# Nanobody mutations at the interface with 4a-hydroxytetrahydrobiopterin dehydratase

The target is 4a-hydroxytetrahydrobiopterin dehydratase from a Betaproteobacteria bacterium.

Target sequence: MQTIDPEAFMIQLNQALDDALIGPNGWRLVDEKACIERRYSFGNFRSCFAFMTQMALYSEHHDHHPCWQQDGSHLVIELHSHDVAGLSKRDLNWAIEAERLYGKSNPSGDDQSKNAL

Starting nanobody, numbered sequentially along the chain: QVQLVESGGGLVQPGGSLRLSCAASGSISSLSLVGWYRQAPGEQRESVASMFRNGEILYADSVKGRFTISRDNAKNTVALQMNSLKPEDTAVYYCHAVHYRRGRFDKYWGQGTQVTVSS

The predicted pose of the binder on its target:
């Protein structure tokens, strides 16, 4: 698995995810360390743990695991690829799946298309 | 602000070649990504080729080995050489650019140029 330059990584992530999911209130680069961070809030502990359970199954299936910290209904996730000392396609795919599942478990009611021209 | 204008589209027979060009009104050397997207009728717009600031290039699997992206920073142009064209390459092709800094994306799109591959 090859490393992806952090700038290129964030652009590739944005090709798959809405602008609102990237930046200070979404996925962001951490101190130029070639790792990314996401903070989630849930309505309660049960929803947070259910999300973590689903992502744990994804992580096992793809042999790629986050570093994360859960406190009540809040979750902080840090991603990078230890074997290449940076960001890789596995981090990209993990983040995309996380946003897919988070959108299902905590829908915003906003259904605007991002591919319109 | 960057304005992008495509040219070079047209009608070509299967197996033929076309070269698309995109002229930019501002400096492209500072952009995080320059590239090409395409959209066929009834389909979602898809990335065809992307060139990142660090020189890394990504192609869609369907065009790899047939298409080549390049840029000329002095002329502020981005080109897409399309060889061995197939009917499935028929689409409107859009020049695209991104400037990414500190979590913000400034995105620029051309108006598109039609490429039609048919006998």

All structures and outcomes here come from prediction, not from measurement.

## The CDR loops and the target's N-terminal helical face

Round 1 makes the CDR3 mutations Y100F and K107R, and scores far below the starting binder, which serves as the reference until a variant outscores it. In the reference, binder Y100 rests on target M10 and I11, while binder K107 hydrogen-bonds to target N14 and forms a salt bridge with D19. The variant has no reliable pose, so the loss cannot be traced to either mutation.

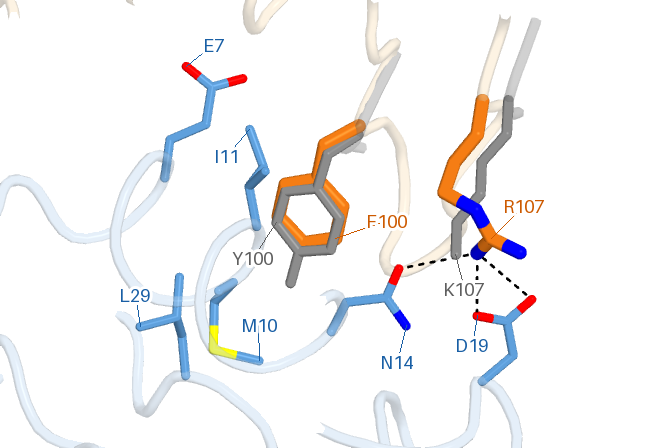
Y100F and K107R near target M10, I11, N14 and D19, with old side chains gray, new ones orange and target residues blue. Only one of the repeated predictions is pictured each time, with dashes for its possible hydrogen bonds; a bond that most other predictions lack is treated as absent in the text.

Round 2 combines S50R and F52Y in CDR2 with Y100T, and is predicted to be very harmful. Binder F52 originally lies against target A8, I11 and Q12, and binder S50 grazes target Q15. Arginine may crowd this surface while threonine gives up aromatic packing, but the new contacts are uncertain.

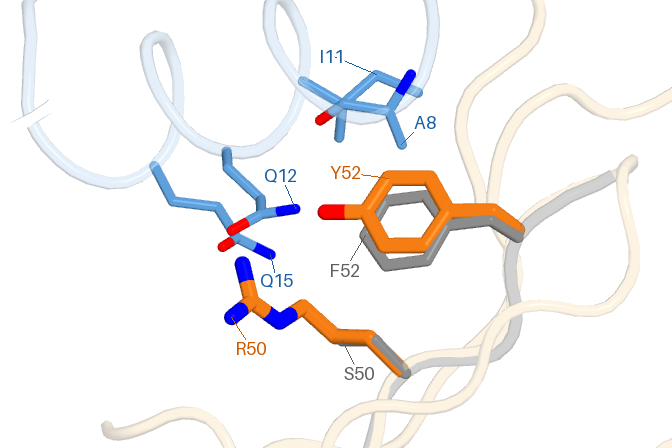
F52Y and S50R overlaid on the reference pose, with target A8, I11, Q12 and Q15.

With Y100F and R104I in CDR3, round 3 is predicted to bind worse. The ring at binder position 100 keeps target M10 but trades I11 for E7, and position 104 makes no consistent contact before or after. The altered ring packing may matter, although neither mutation is tested alone.

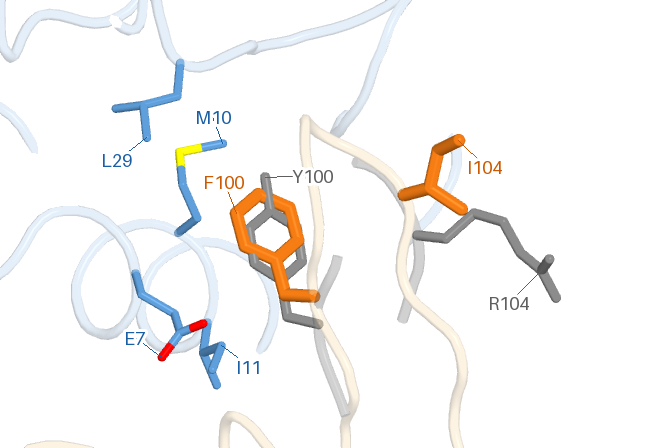
Y100F and R104I, with target E7, M10, I11 and L29.

In round 4, the CDR3 pair G103S and F105W is predicted to be strongly deleterious. Binder F105 sits among target M10, I11, N14 and I22 in the reference, whereas binder G103 only brushes target I22 and G23. A larger indole may fit poorly here, though no dependable pose confirms it.

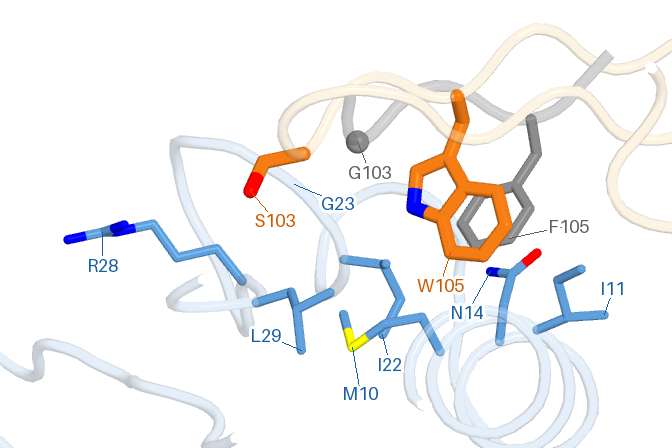
F105W and G103S, with target M10, I11, N14, I22 and G23.

Round 5 pairs S32L in CDR1 with F105Y and scores far below the reference. Leucine cannot reproduce the side-chain hydrogen bonding of binder S32, whose partner is target E7, and tyrosine brings a hydroxyl to a largely nonpolar patch. Either could explain why the model cannot place the variant with confidence.

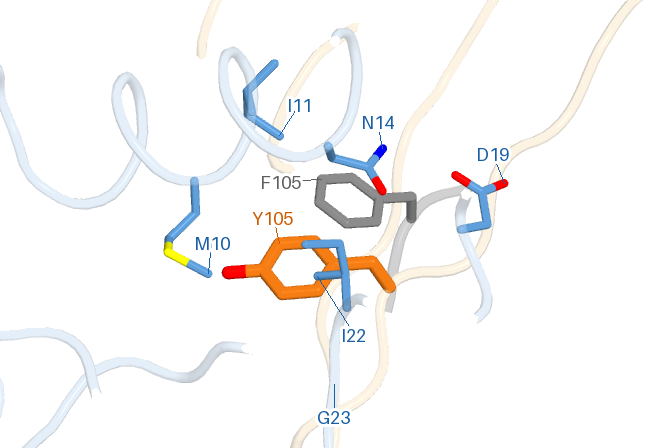
F105Y, with target M10, I11, N14 and I22.

The CDR2 mutations R53S and L58Y make the round 6 variant much less likely to bind, by the model. Serine removes the charge that pairs binder R53 with target E7, and tyrosine enlarges a side chain that lies against target Q12. The lost salt bridge is a plausible cause, but the new arrangement is unresolved.

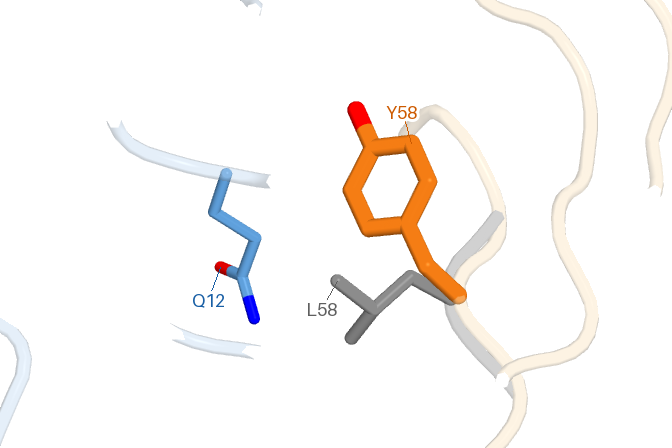
L58Y overlaid on the reference pose, beside target Q12.

Round 7 introduces F52I and N54I in CDR2 and is predicted to bind much worse. Binder N54 has only a glancing contact with target D5, whereas binder F52 covers part of the target helix. No clear pose emerges, perhaps because branched isoleucine cannot replace the flat ring.

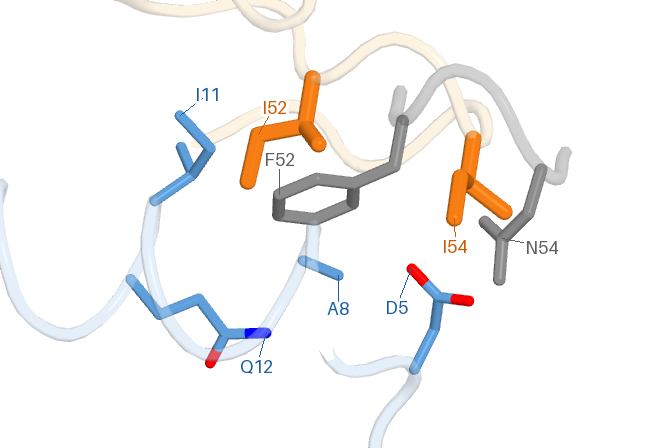
F52I and N54I, with target D5, A8, I11 and Q12.

Together, R53H, G103V and F105T are predicted to be very harmful in round 8. Histidine, mostly uncharged, is a poor salt-bridge partner for target E7, and threonine offers target M10, I11 and I22 much less nonpolar surface than phenylalanine. Both explanations are inferences, since the variant's placement is uncertain.

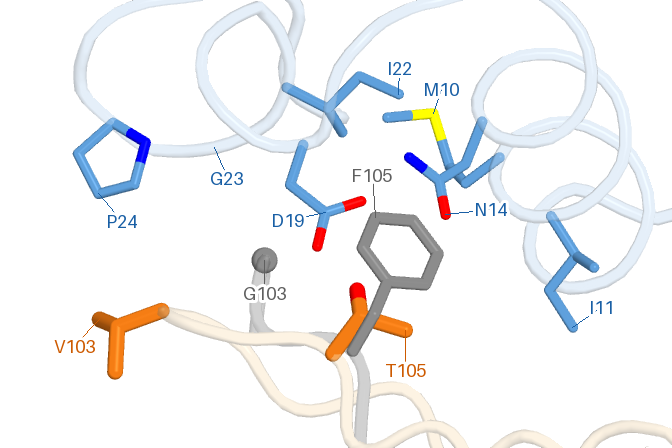
F105T and G103V overlaid on the reference pose, with target M10, I11, I22 and G23.

Round 9, with F52W and L58I, scores far below the reference. Both original binder residues lean on target Q12, and both replacements remain hydrophobic. The lack of a trustworthy pose suggests that shape matters here as well as hydrophobicity.

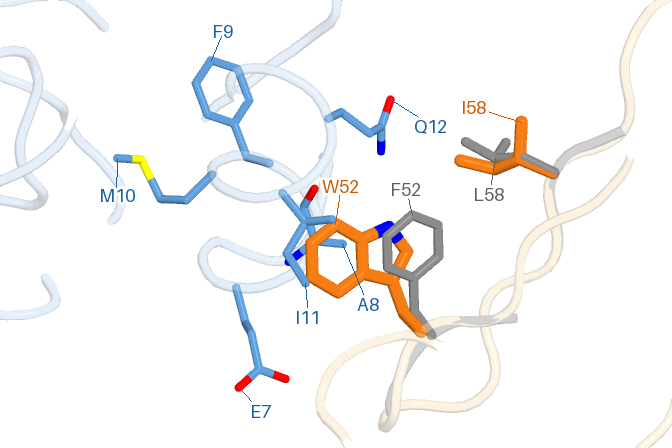
F52W and L58I overlaid on the reference pose, with target A8, I11 and Q12.

In round 10, G103S with K107Y is predicted to be strongly deleterious. Tyrosine lacks the positive charge that binder K107 offers target D19. This may account for the unsettled pose, although G103S, also present in round 4, cannot be excluded.

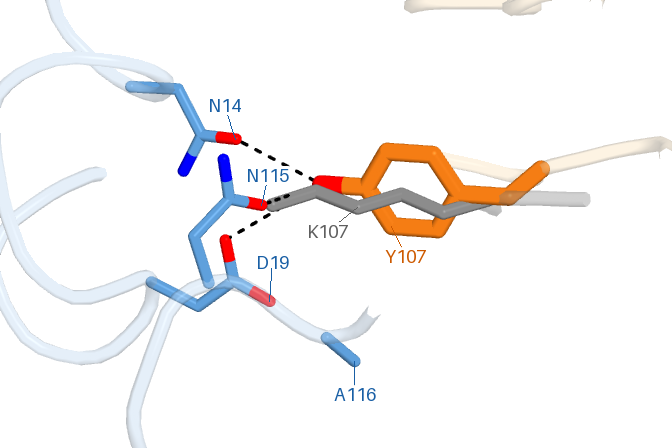
K107Y, with target N14, D19, N115 and A116.

Round 11 brings together S32R, F52L and F105Y and is predicted to bind much worse. The mutations replace a small hydrogen-bond partner of target E7 and alter rings that contact target I11. Arginine could in principle pair with that glutamate, but no credible pose shows it doing so.

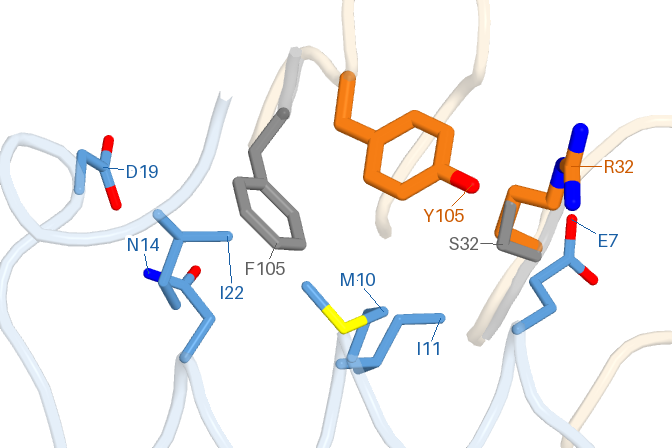
F105Y and S32R overlaid on the reference pose, with target E7, M10, I11 and I22.

Round 12 adds L33I in CDR1 along with F52N and N54K, and scores far lower. Binder L33 and F52 both contact target I11 in the reference, and polar asparagine is probably a poor cover for that hydrophobic side chain. The variant's own contacts cannot be read reliably, and the starting binder remains the reference.

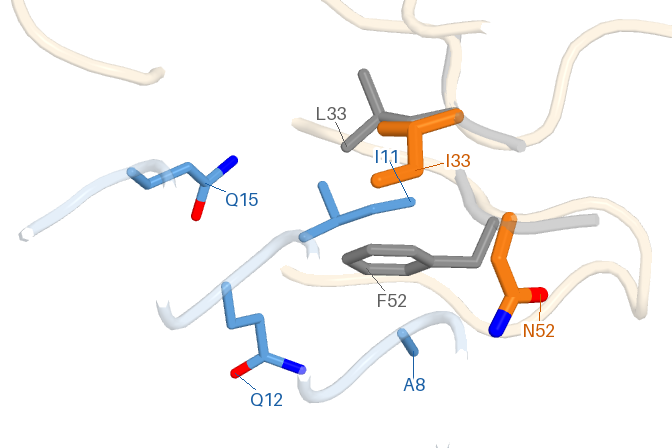
F52N and L33I overlaid on the reference pose, with target A8, I11, Q12 and Q15.

## CDR3 positions 100 and 103 and the surrounding interface

Round 13 combines Y100F with G103N and is predicted to be beneficial. Where glycine only skimmed target I22 and G23, binder N103 lies against target R28 and L29 and hydrogen-bonds to the L29 backbone, a natural partner for an amide. Binder F100 exchanges target I11 for E7 and keeps M10, as in round 3. Because that round scores lower, the new loop contact is the likelier source of the gain, although G103N is not isolated. Both mutations pass into the new reference.

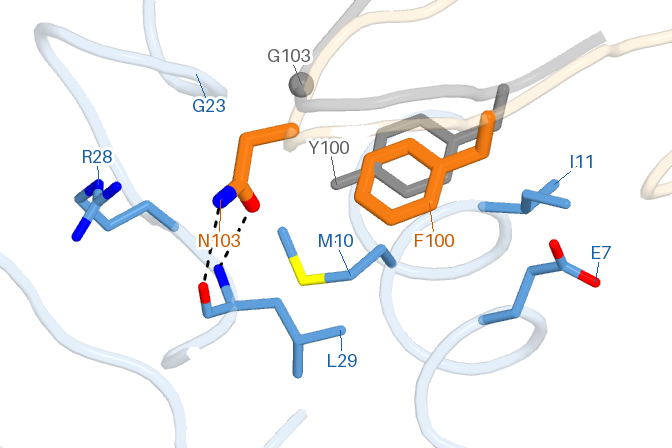
Y100F and G103N, with target E7, M10, R28 and L29.

In round 14, L33I, K107I and the reversion F100Y are predicted to be very harmful. Isoleucine at binder position 107 can supply neither the hydrogen bond to target N14 nor the salt bridge to D19. The other mutations may disturb packing on target E7, M10 and I11, but the pose is too uncertain to tell.

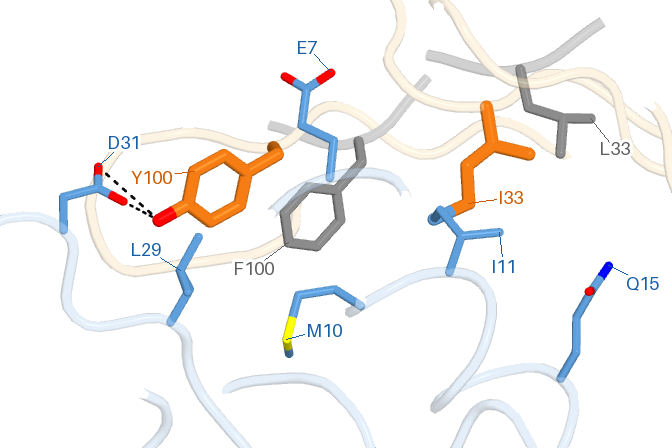
F100Y and L33I, with target E7, M10, I11 and L29.

Round 15 makes L33M, F100Y and the CDR2 mutation E56D, and scores far below the reference. Binder E56 scarcely reaches target A8, while binder L33 meets target I11 and binder F100 meets target E7 and M10. These contacts do not explain why such conservative changes leave no reliable pose.

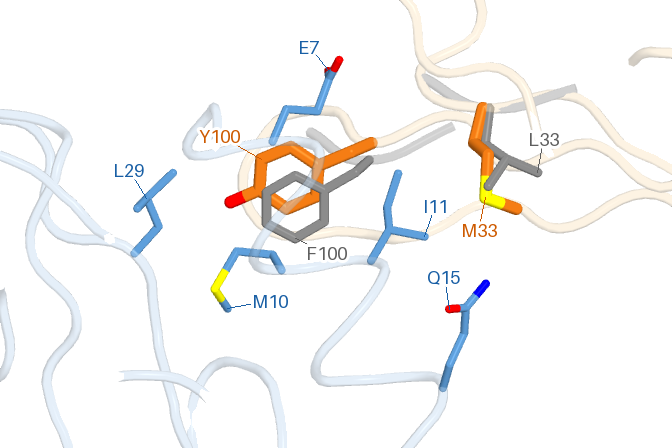
F100Y and L33M overlaid on the reference pose, with target E7, M10, I11 and L29.

With S32Y, N103K and K107E, the round 16 variant is much less likely to bind, by the model. Each mutation replaces a binder residue that hydrogen-bonds to the target, at E7, L29 and N14 respectively. Glutamate at position 107 may also repel target D19, though the new geometry is undetermined.

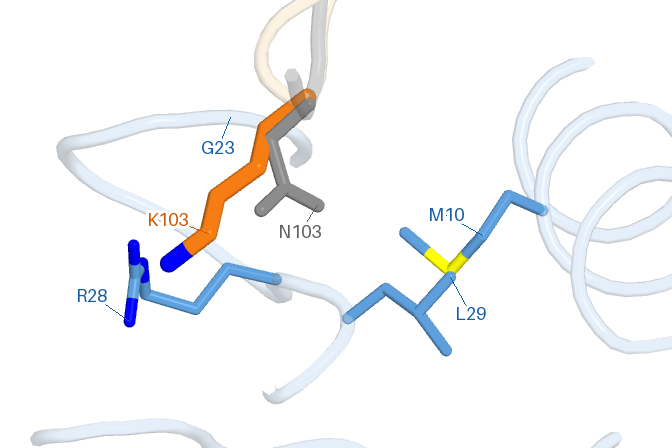
N103K overlaid on the reference pose, with target M10, G23, R28 and L29.

## The CDR3 tip and the contacts with target I11 and Q12

Round 17 joins L33M to the CDR3 mutations R102S and R104I, and is predicted to bind better. Binder M33 keeps the contact with target I11. Position 102 has no stable contact before or after, and position 104 loses a marginal one with target P24. Elsewhere, binder S50 gains a hydrogen bond to target Q15, and binder F100 now reaches target L29, suggesting a small resettling of the interface. No single mutation can take the credit, and L33M and R104I each appear in a lower-scoring variant. All three are carried into the reference.

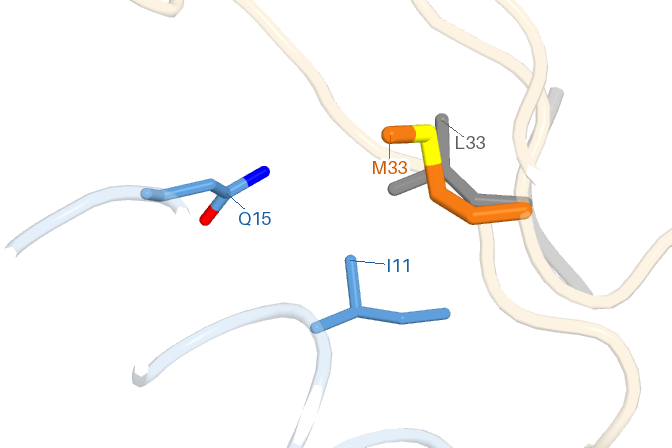
L33M, with target I11 and Q15.

In round 18, L58T and N103V are predicted to be harmful. The shorter binder T58 hardly reaches target Q12. Binder V103 rests on target P24 instead of R28 and L29, and the backbone hydrogen bond disappears. Binder F100 also loses target L29, and a new contact between binder N54 and target D5 apparently does not compensate. Neither mutation is kept.

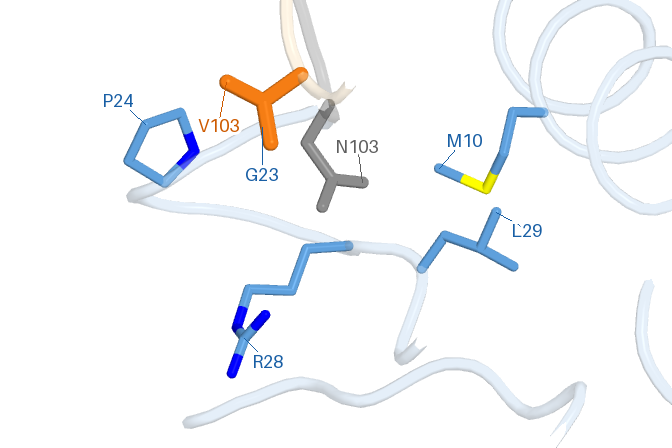
N103V, with target G23, P24, R28 and L29.

## The whole interface

The best design comes from round 17 and carries L33M, Y100F, R102S, G103N and R104I. It scores far above the starting binder, and its interface is predicted with moderate confidence.

Final sequence: QVQLVESGGGLVQPGGSLRLSCAASGSISSLSMVGWYRQAPGEQRESVASMFRNGEILYADSVKGRFTISRDNAKNTVALQMNSLKPEDTAVYYCHAVHFRSNIFDKYWGQGTQVTVSS

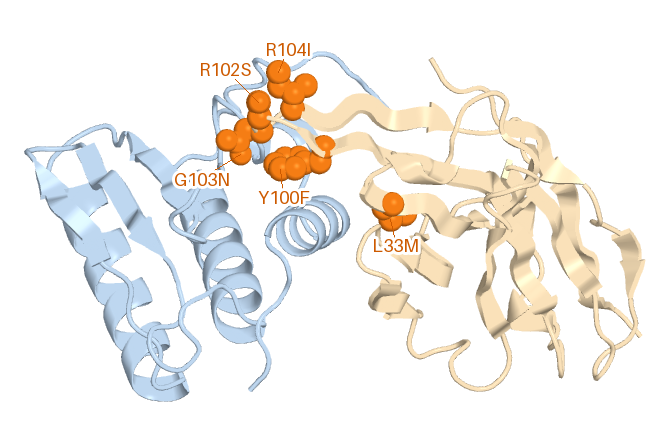
The final complex, with the target pale blue, the binder pale orange and side chains that differ from the start as orange spheres.

The predictions favor a hydrophobic cover over the target helix around M10 and I11, supplied by binder M33, F52, V98, F100 and F105. Phenylalanine is the favored choice at 52 and 105: every variant replacing either scores far lower, even with another aromatic residue, although each also carries other mutations.

Around this core, the predictions favor matched polar partners. Binder S32 and positively charged R53 engage target E7, binder S50 hydrogen-bonds to target Q15, and binder K107 serves target N14 and D19. Leucine at binder position 58 reaches target Q12, and asparagine at 103 extends the interface to the target loop at R28 and L29. Binder positions 102 and 104 can do without arginine in the final combination.

The predictions disfavor combinations that reshape the rings at binder positions 52 and 105, put bulk at 32, remove the positive charge at 53 or 107, or give up the amide at 103.